Q: The target is a thioesterase, or possibly one domain of it: MENNIFYEGQVLWSQIDANVHLRHSAYADFCAQARSNMLNQLGLSLEEFNKRKIGPILFREELNYLREIGLDERIKVSVVITKFNSLNSRFSFRHEIFKENGVKAAVVVVDGAWMNIIERKLTNIPDEWKEIVRNIPKSEDYTEIDS

The starting design is a 94-residue minibinder: SDDDDVVVELTVTLINDDEPDRVVRVTFTPDGSWHISGAPPGMTVTVDRLDIDRVRFTVEVDGERFTVEVDLSKIGSTIVATNDDGNELTAVVN

Predicted complex (target, then binder):
């Protein structure tokens, strides 16, 4: 868990609705930020996406909301890869969002692929990017398709 | 832009529950992405993008499960799914 935390911080004021409540969409936003942080730390940045004209897209997102997060709370967000298909570069991540006291506030699972943003078509990623993906922390139930 | 977004409002009505209906919204942007907002604790929301205009929603709450497919191009449409227990999920495309 602690090795897999890629976002830690307070709720952003921009995420507060008119009733001074955290917008529930912020749970997914925290997960997206955690994914971005993780990929940056592993050497796969937005700059690399722009250079190769390849970016990730999601096909599926499952959000299990367990607890609300208050305005003054700090959170931690984990990322693990649960599936990778090296033949077509499709992937699945699991996120857990923890309140400061260790209580799990949400579980988020995403499935995604990669798109060539010029051609607007699904694509494989470069082999060097696949090696980066293989360095993502793995879930205990991780599976890989390579044939 | 925000004007090109499509918002699907999902409302769960549980017949034997005295609590307010549960509402969640899913906003789809023209670039193919979406975000989910409003889901109360105890709800699981799954968004499965089948193609550019076709999305399947699965909602689980209080032991009830609902599945509905929505055509995002049909602005103003309403779809109602009834599960095996007679409870309802209503999806409104805005």
């Amino acid at each position: 868990m602690e090795n897999n935390i890629f976002y830690e911080g307070q709720v952003l004021w921009s995420q507060i609705d008119a009733n001074v409540h955290l917008r529930h969409s912020a749970y997914a936003d925290f997960c997206a930020q955690a994914r971005s942080n993780m990929l940056n730390q592993l050497g796969l940045s937005l700059e690399e996406f722009n250079k190769r004209k390849i970016g990730p897209i999601l096909f599926r997102e499952e959000l299990n909301y367990l607890r609300e997060i208050g305005l003054d709370e700090r959170i931690k967000v984990s990322v693990v890869i649960t599936k990778f298909n090296s033949l077509n570069s499709r992937f699945s991540f699991r996120h857990e969002i923890f309140k400061e006291n260790g209580v799990k506030a949400a579980v988020v699972v995403v499935d995604g692929a990669w798109m060539n943003i010029i051609e607007r078509k699904l694509t494989n990623i470069p082999d060097e990017w696949k090696e980066i993906v293989r360095n993502i922390p793995k879930s205990e139930d991780y599976t890989e398709i390579d044939s | 832009s925000d004007d090109d977004d499509v918002v699907v409002e999902l409302t769960v009505t549980l017949i034997n529950d005295d609590e307010p209906d549960r509402v969640v919204r899913v906003t789809f942007t023209p670039d193919g992405s979406w975000h989910i907002s409003g889901a109360p604790p105890g709800m699981t929301v799954t968004v499965d993008r089948l193609d550019i205009d076709r999305v399947r929603f699965t909602v689980e709450v209080d032991g009830e499960r609902f599945t509905v497919e929505v055509d995002l191009s049909k602005i103003g449409s309403t779809i109602v799914a009834t599960n095996d227990d007679g409870n309802e999920l209503t999806a409104v495309v805005n």

Where do they meet?

A: Every structure and outcome here is computed, and none is measured. The site centers on the target strand from Leu58 to Tyr65, with the following loop, Leu66 to Glu68, and helical residues His24, Ser25 and Asp29. The binder's fourth strand pairs with the target strand through backbone hydrogen bonds, while its third strand and the connecting loop add further contacts.

Q: What happens with phenylalanine in place of the binder's Trp34?

A: Trp34 lies in the third strand, against target Leu58, Phe59, Arg60 and Glu61, and hydrogen-bonds to Glu61. The mutant ranks far worse, with no reliable placement on the target. Phenylalanine is smaller and lacks the indole NH, so both packing and a hydrogen bond probably suffer. The starting sequence remains the working design.

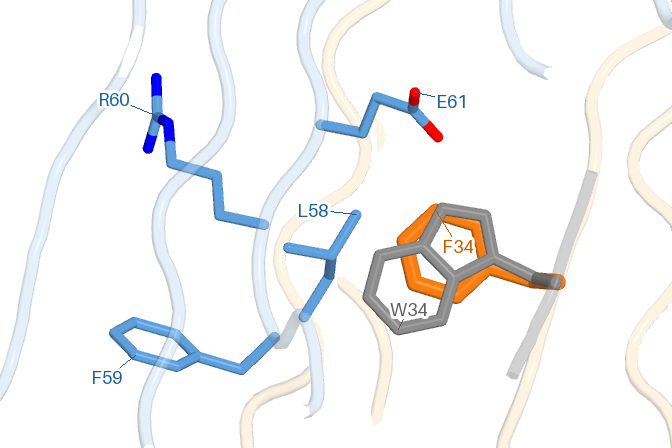
Phenylalanine in place of Trp34 near target Leu58 to Glu61, with the old side chain gray, the new one orange and target residues blue. Dashes in these pictures mark polar contacts in a single prediction; a bond that most other predictions lack is treated as absent in the text.

Q: And threonine in place of Val45, with isoleucine in place of Asp48?

A: Both are in the fourth strand, where Val45 pairs with the backbone of target Leu63 and Asp48 grazes target Phe59 and Arg60. The pair comes out behind in the prediction and is dropped. Thr45 keeps the pairing, Ile48 rests on Arg60 and binder His35 gains contact with target Ser25, but binder Thr44 loses its hydrogen bond to target Asn64. That loss may matter, though neither mutation can be singled out.

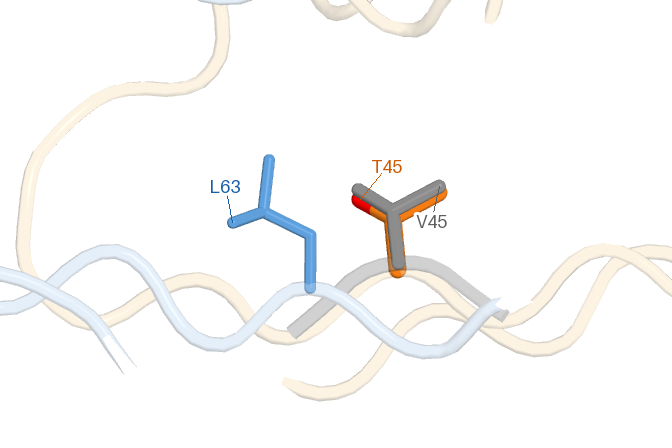
Threonine in place of Val45, with target Leu63.

Q: What about tyrosine in place of Val47?

A: This fourth-strand valine shares backbone hydrogen bonds with target Glu61. The mutant is far less likely to bind, by the model, and has no dependable docked position. A large ring may not fit where the strands pair, so valine stays.

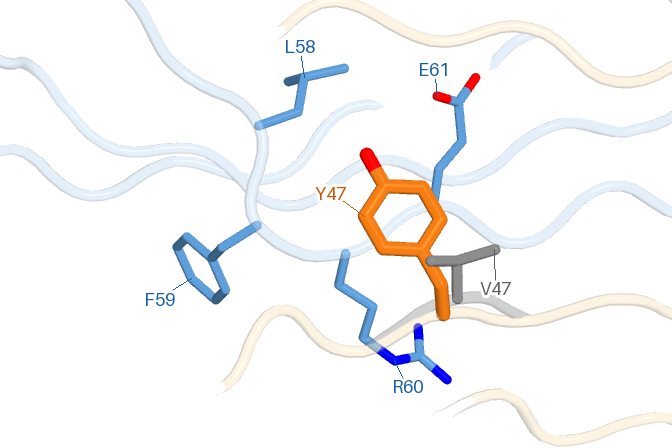
Tyrosine in place of Val47, with target Leu58 to Glu61.

Q: How does alanine fare in place of Ser37?

A: Ser37, in the third strand, only brushes target His24 and Ser25. The design ranks about the same. Alanine touches them just as lightly, and binder Ala39 now rests against His24. The hydroxyl seems to contribute little, and the working design is unchanged.

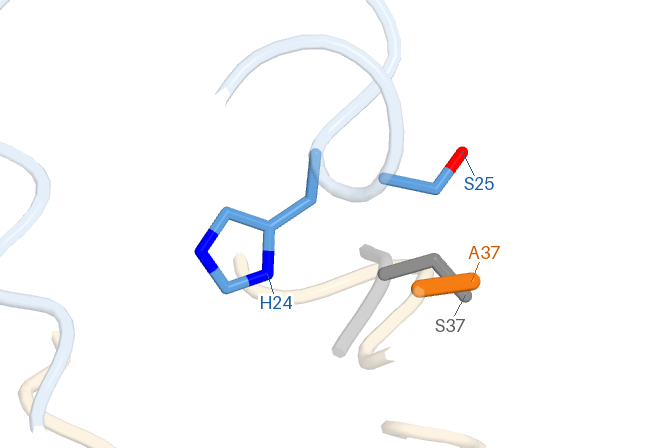
Alanine in place of Ser37, with target His24 and Ser25.

Q: Suppose glutamine goes in place of Trp34, isoleucine in place of Pro41 and lysine in place of Thr46?

A: Trp34 covers target Leu58 to Glu61, the loop residue Pro41 touches target Glu68, and Thr46 in the fourth strand lies on target Arg60 and Glu62. This round comes out far behind in the prediction, yielding no trustworthy complex, and is discarded. Losing tryptophan could be enough, given the phenylalanine result, so it says little about the other two mutations.

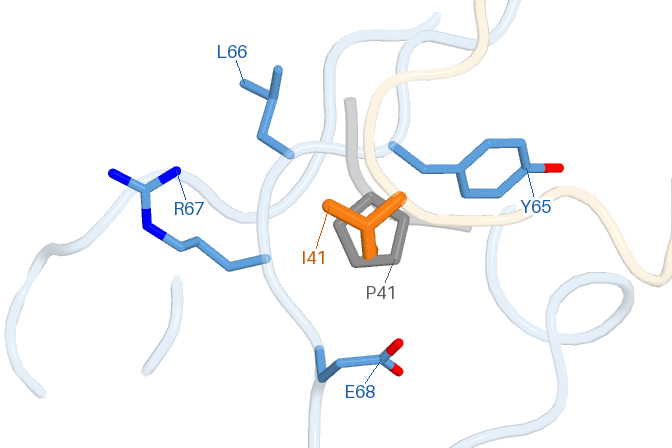
Isoleucine in place of Pro41, with target Tyr65 to Glu68.

Q: What about valine in place of Pro41, alone?

A: Proline's packing reaches only target Glu68. The mutant is far more likely to bind, by the model, and becomes the working design. Val41 lies against target Leu66, Arg67 and Glu68. Its branched, nonpolar side chain probably covers more of that loop, and removing proline's ring may let the binder's backbone settle closer.

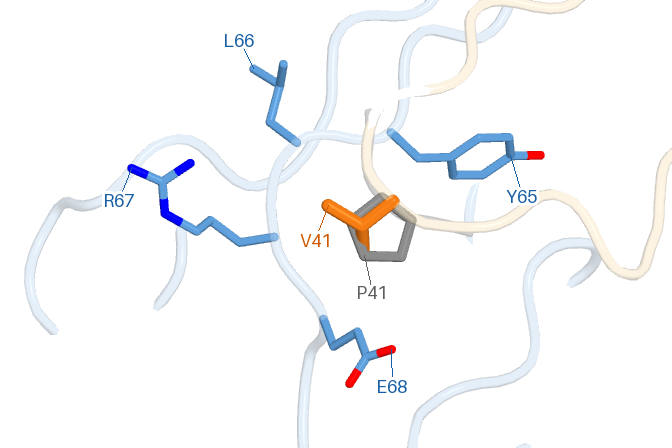
Valine in place of Pro41, with target Tyr65 to Glu68.

Q: And isoleucine in place of Thr46, glutamate in place of Asp48 and valine in place of the binder's Glu64?

A: Thr46 rests on target Arg60 and Glu62, and Asp48 now sits against Arg60. Glu64, in the sixth strand, makes no lasting target contact. The trio ranks better, and all three are carried forward. The contact partners are unchanged. Isoleucine may better cover the carbon stretches of Arg60 and Glu62, and glutamate may reach Arg60's positive charge more easily, but the credit cannot be divided.

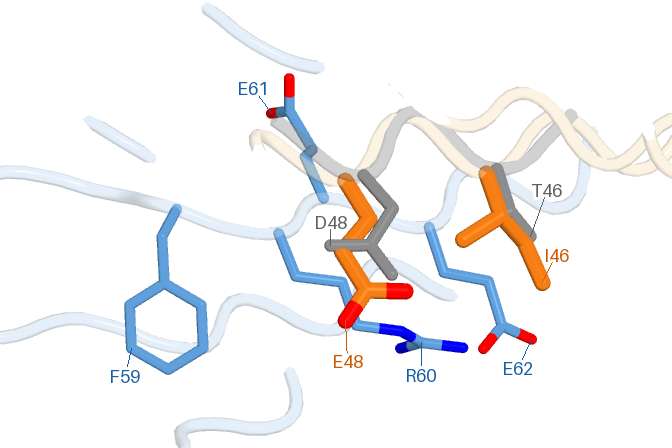
Isoleucine in place of Thr46 and glutamate in place of Asp48, with target Phe59 to Glu62.

Q: What does lysine do in place of Glu48?

A: Glu48 lies against target Arg60. The mutant comes out behind in the prediction, so glutamate stays. Lysine still touches Arg60, but sets one positive charge beside another, which is the likely cost.

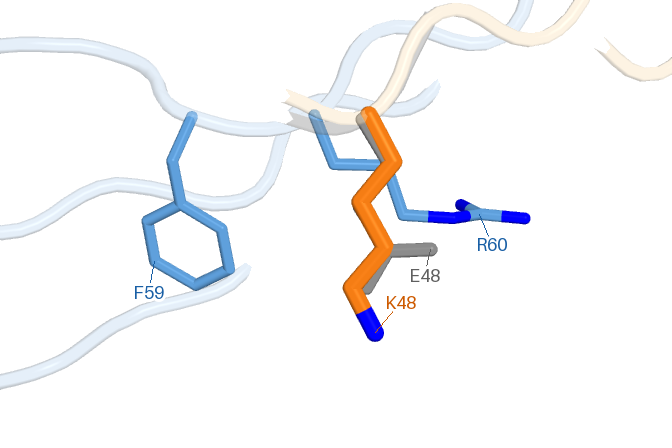
Lysine in place of Glu48, with target Phe59 and Arg60.

Q: And threonine in place of the binder's Val23?

A: Val23 is in the second strand and has no consistent contact with the target. The mutant comes out level in the prediction and is not kept. Threonine also stays clear of the target, and its similar shape presumably suits the strand.

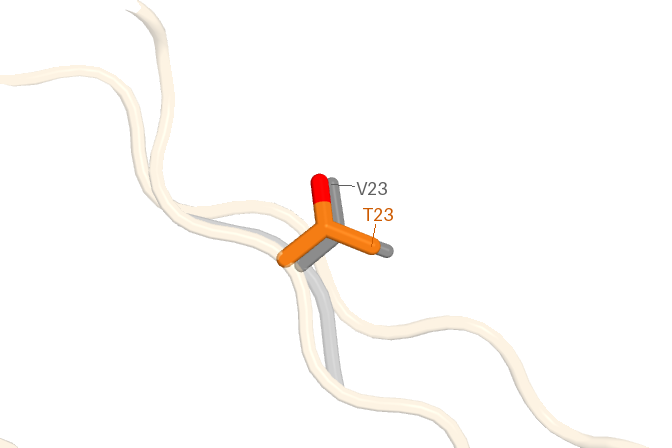
Threonine in place of Val23, with no target residue close enough to draw.

Q: How about aspartate in place of His35?

A: In the working design, this third-strand histidine rests on target Ser25. The mutant ranks about the same, and histidine stays. Asp35 sits near the like charge of target Asp29, which might be expected to hurt, so the contacts leave this tolerance unexplained.

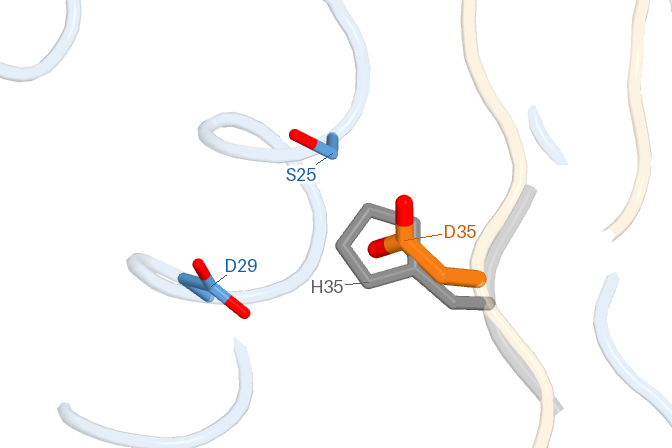
Aspartate in place of His35, with target Ser25 and Asp29.

Q: What about tyrosine in place of His35, with lysine in place of Glu48?

A: His35 touches target Ser25, and Glu48 touches target Arg60. The combination is less likely to bind, by the model, and is set aside. Tyr35 only skims Ser25, while Lys48 remains on Arg60. Lysine was a setback by itself, so it could account for the result.

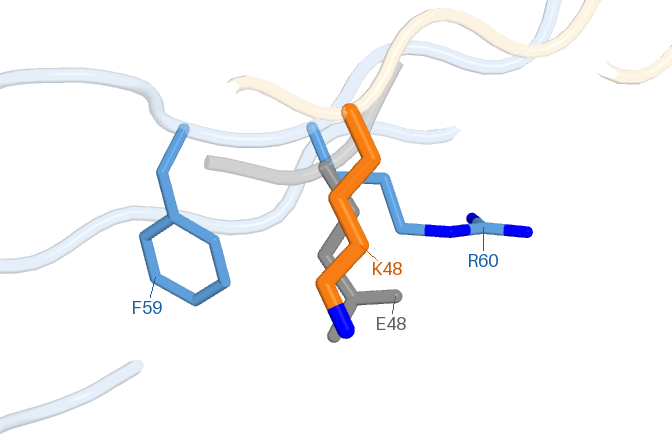
Lysine in place of Glu48, with target Phe59 and Arg60.

Q: And proline in place of Val41, with aspartate in place of Glu48?

A: Val41 spans target Leu66 to Glu68, and Glu48 meets target Arg60. This version ranks worse, and neither mutation is kept. Pro41 reaches only Glu68, while Asp48 still touches Arg60. The narrower loop contact is the likelier cause, given the earlier comparison of proline and valine, though the shorter acid may contribute.

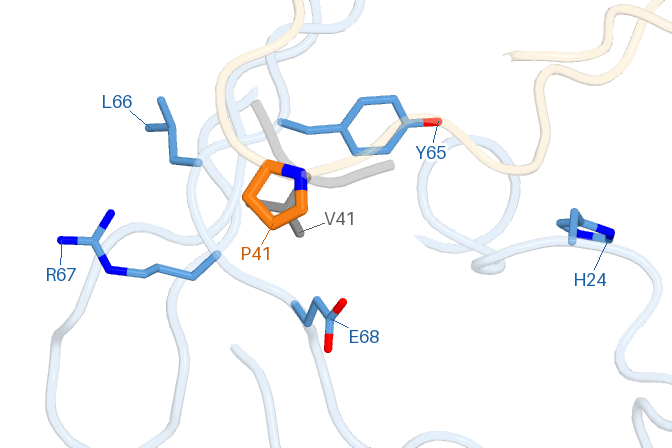
Proline in place of Val41, with target His24 and Tyr65 to Glu68.

Q: What happens with alanine in place of Val41 and valine in place of Ile46?

A: Val41 covers the target loop, and Ile46 lies across target Arg60 and Glu62. The pair comes out behind in the prediction and is dropped. Ala41 touches Glu68 and hydrogen-bonds to it through the backbone, but gives up Leu66 and Arg67. Val46 keeps both partners, and binder Ala39 gains packing on target His24. Both mutations remove nonpolar surface, and either could be responsible.

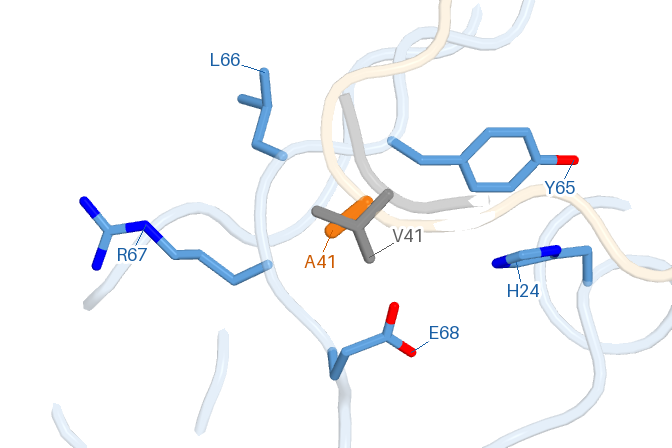
Alanine in place of Val41, with target His24 and Tyr65 to Glu68.

Q: And asparagine in place of Ala39, with alanine in place of Val47?

A: Ala39, in the loop, rests on target Tyr65 and hydrogen-bonds through its backbone to target His24. Val47 pairs with target Glu61. The design ranks worse, so both originals stay. Asn39 holds no stable contact, and although Ala47 keeps the pairing, binder Trp34 loses its hydrogen bond to Glu61. Asparagine may fit the loop poorly, or alanine may give too little support near the tryptophan.

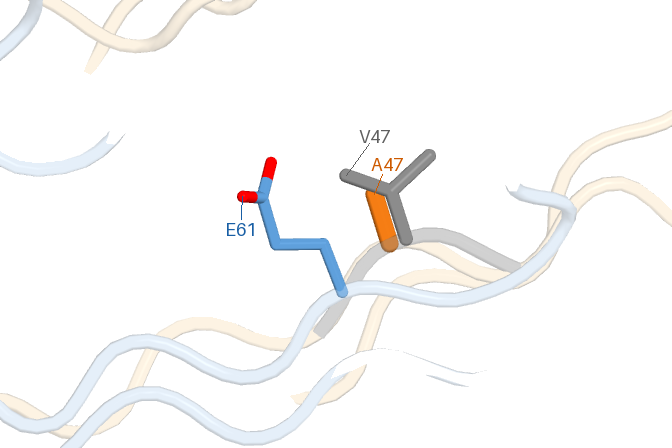
Alanine in place of Val47, with target Glu61.

Q: What about phenylalanine in place of His35?

A: Histidine sits against target Ser25. The mutant is about as likely to bind, by the model, and is not adopted. Phenylalanine rests on Ser25 too. Together with the aspartate result, this suggests a permissive position.

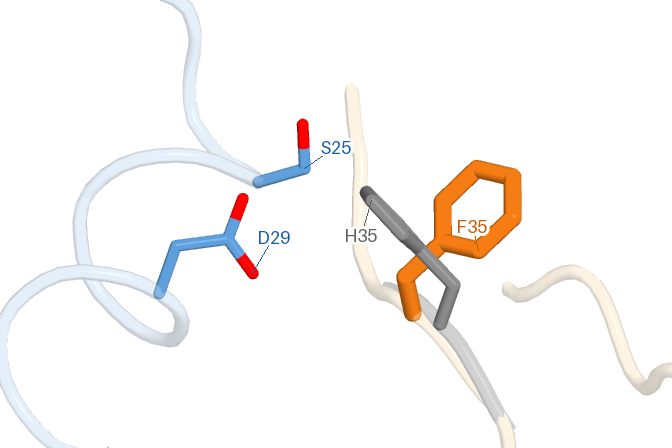
Phenylalanine in place of His35, with target Ser25 and Asp29.

Q: How about glutamate in place of Pro40, with alanine in place of Val70?

A: Pro40, in the loop, grazes target His24 and Tyr65, while Val70 in the sixth strand has no regular target contact. The pair comes out ahead in the prediction and joins the working design. Glu40 touches just as lightly and Ala70 stays off the target, so the contacts do not explain the gain. A change in the loop or the binder's fold is possible.

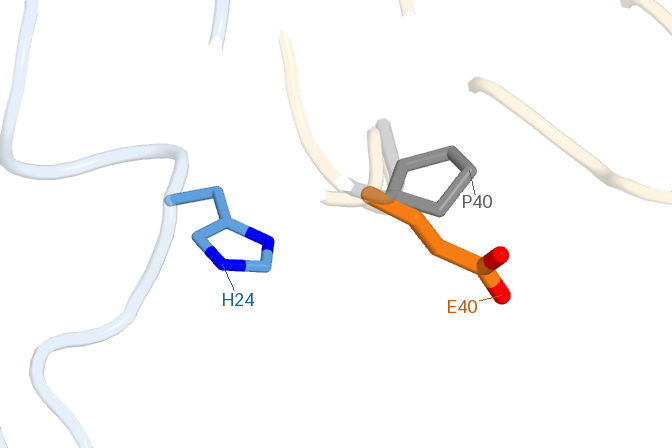
Glutamate in place of Pro40, with target His24.

Q: And lysine in place of Glu40?

A: Glu40 only brushes target His24 and Tyr65. The mutant ranks about the same, and glutamate stays. Lysine makes the same faint contacts, so negative charge here is unlikely to explain the previous round's gain.

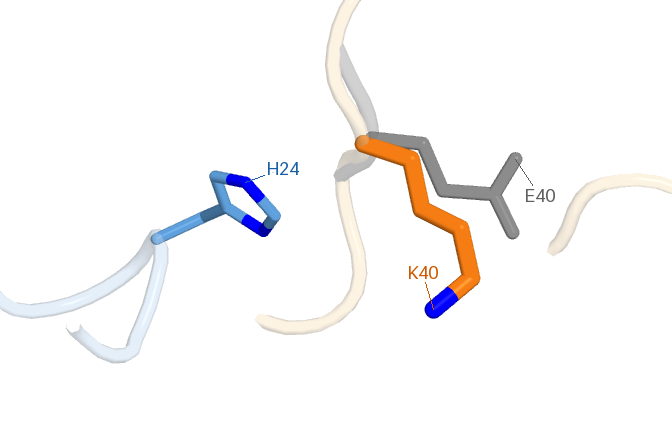
Lysine in place of Glu40, with target His24.

Q: What about isoleucine in place of Met43, with valine in place of Ile46?

A: Met43, in the fourth strand, pairs with the backbone of target Tyr65, and Ile46 covers target Arg60 and Glu62. The combination is less likely to bind, by the model, and is dropped. Those contacts persist, and binder Thr44 gains one with Glu62, so they offer no clear reason. Both rounds containing Val46 fall behind, hinting that isoleucine's extra carbon helps, but valine never appears there alone.

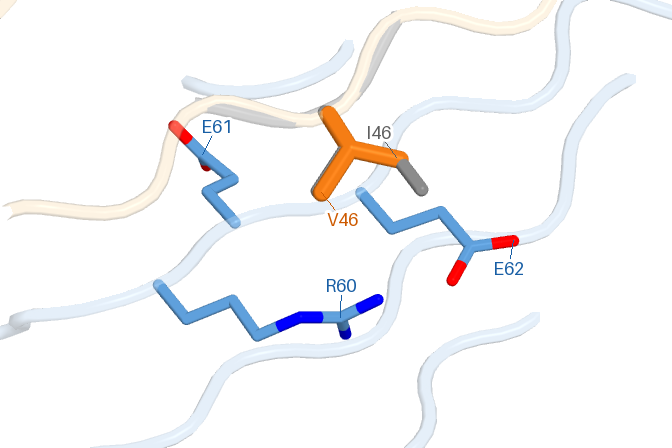
Valine in place of Ile46, with target Arg60 to Glu62.

Q: Which design is best overall?

A: The working design with Glu40, Val41, Ile46, Glu48, Val64 and Ala70 ranks far better than the start, and its predicted interface is confident. Its sequence is: SDDDDVVVELTVTLINDDEPDRVVRVTFTPDGSWHISGAEVGMTVIVERLDIDRVRFTVEVDGVRFTVEADLSKIGSTIVATNDDGNELTAVVN

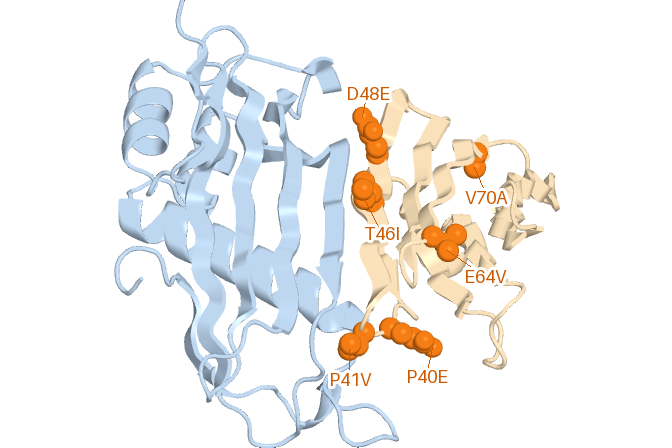
The whole final complex, with the target pale blue, the binder pale orange and side chains that differ from the start as orange spheres.

Q: What does this target want from a binder?

A: The predictions favor a strand that pairs, through binder Gly42, Met43, Val45, Val47 and Arg49, with the backbone of target Tyr65, Leu63, Glu61 and Phe59. Around it, they favor tryptophan at binder position 34 for broad packing and a hydrogen bond to target Glu61, compact valine at 47, and branched valine at 41 against target Leu66 to Glu68. Glutamate at 48 suits target Arg60. More tentatively, they favor isoleucine at 46 over target Arg60 and Glu62, and small Ala39 beside target His24 and Tyr65. Binder Ile36 on target Leu63 and Thr44 on target Asn64 fill out the interface.

Binder positions 23, 35, 37 and 40 tolerate the single mutations tried. The predictions argue against replacing Trp34, a bulky ring at 47, proline at 41 and a positive charge at 48.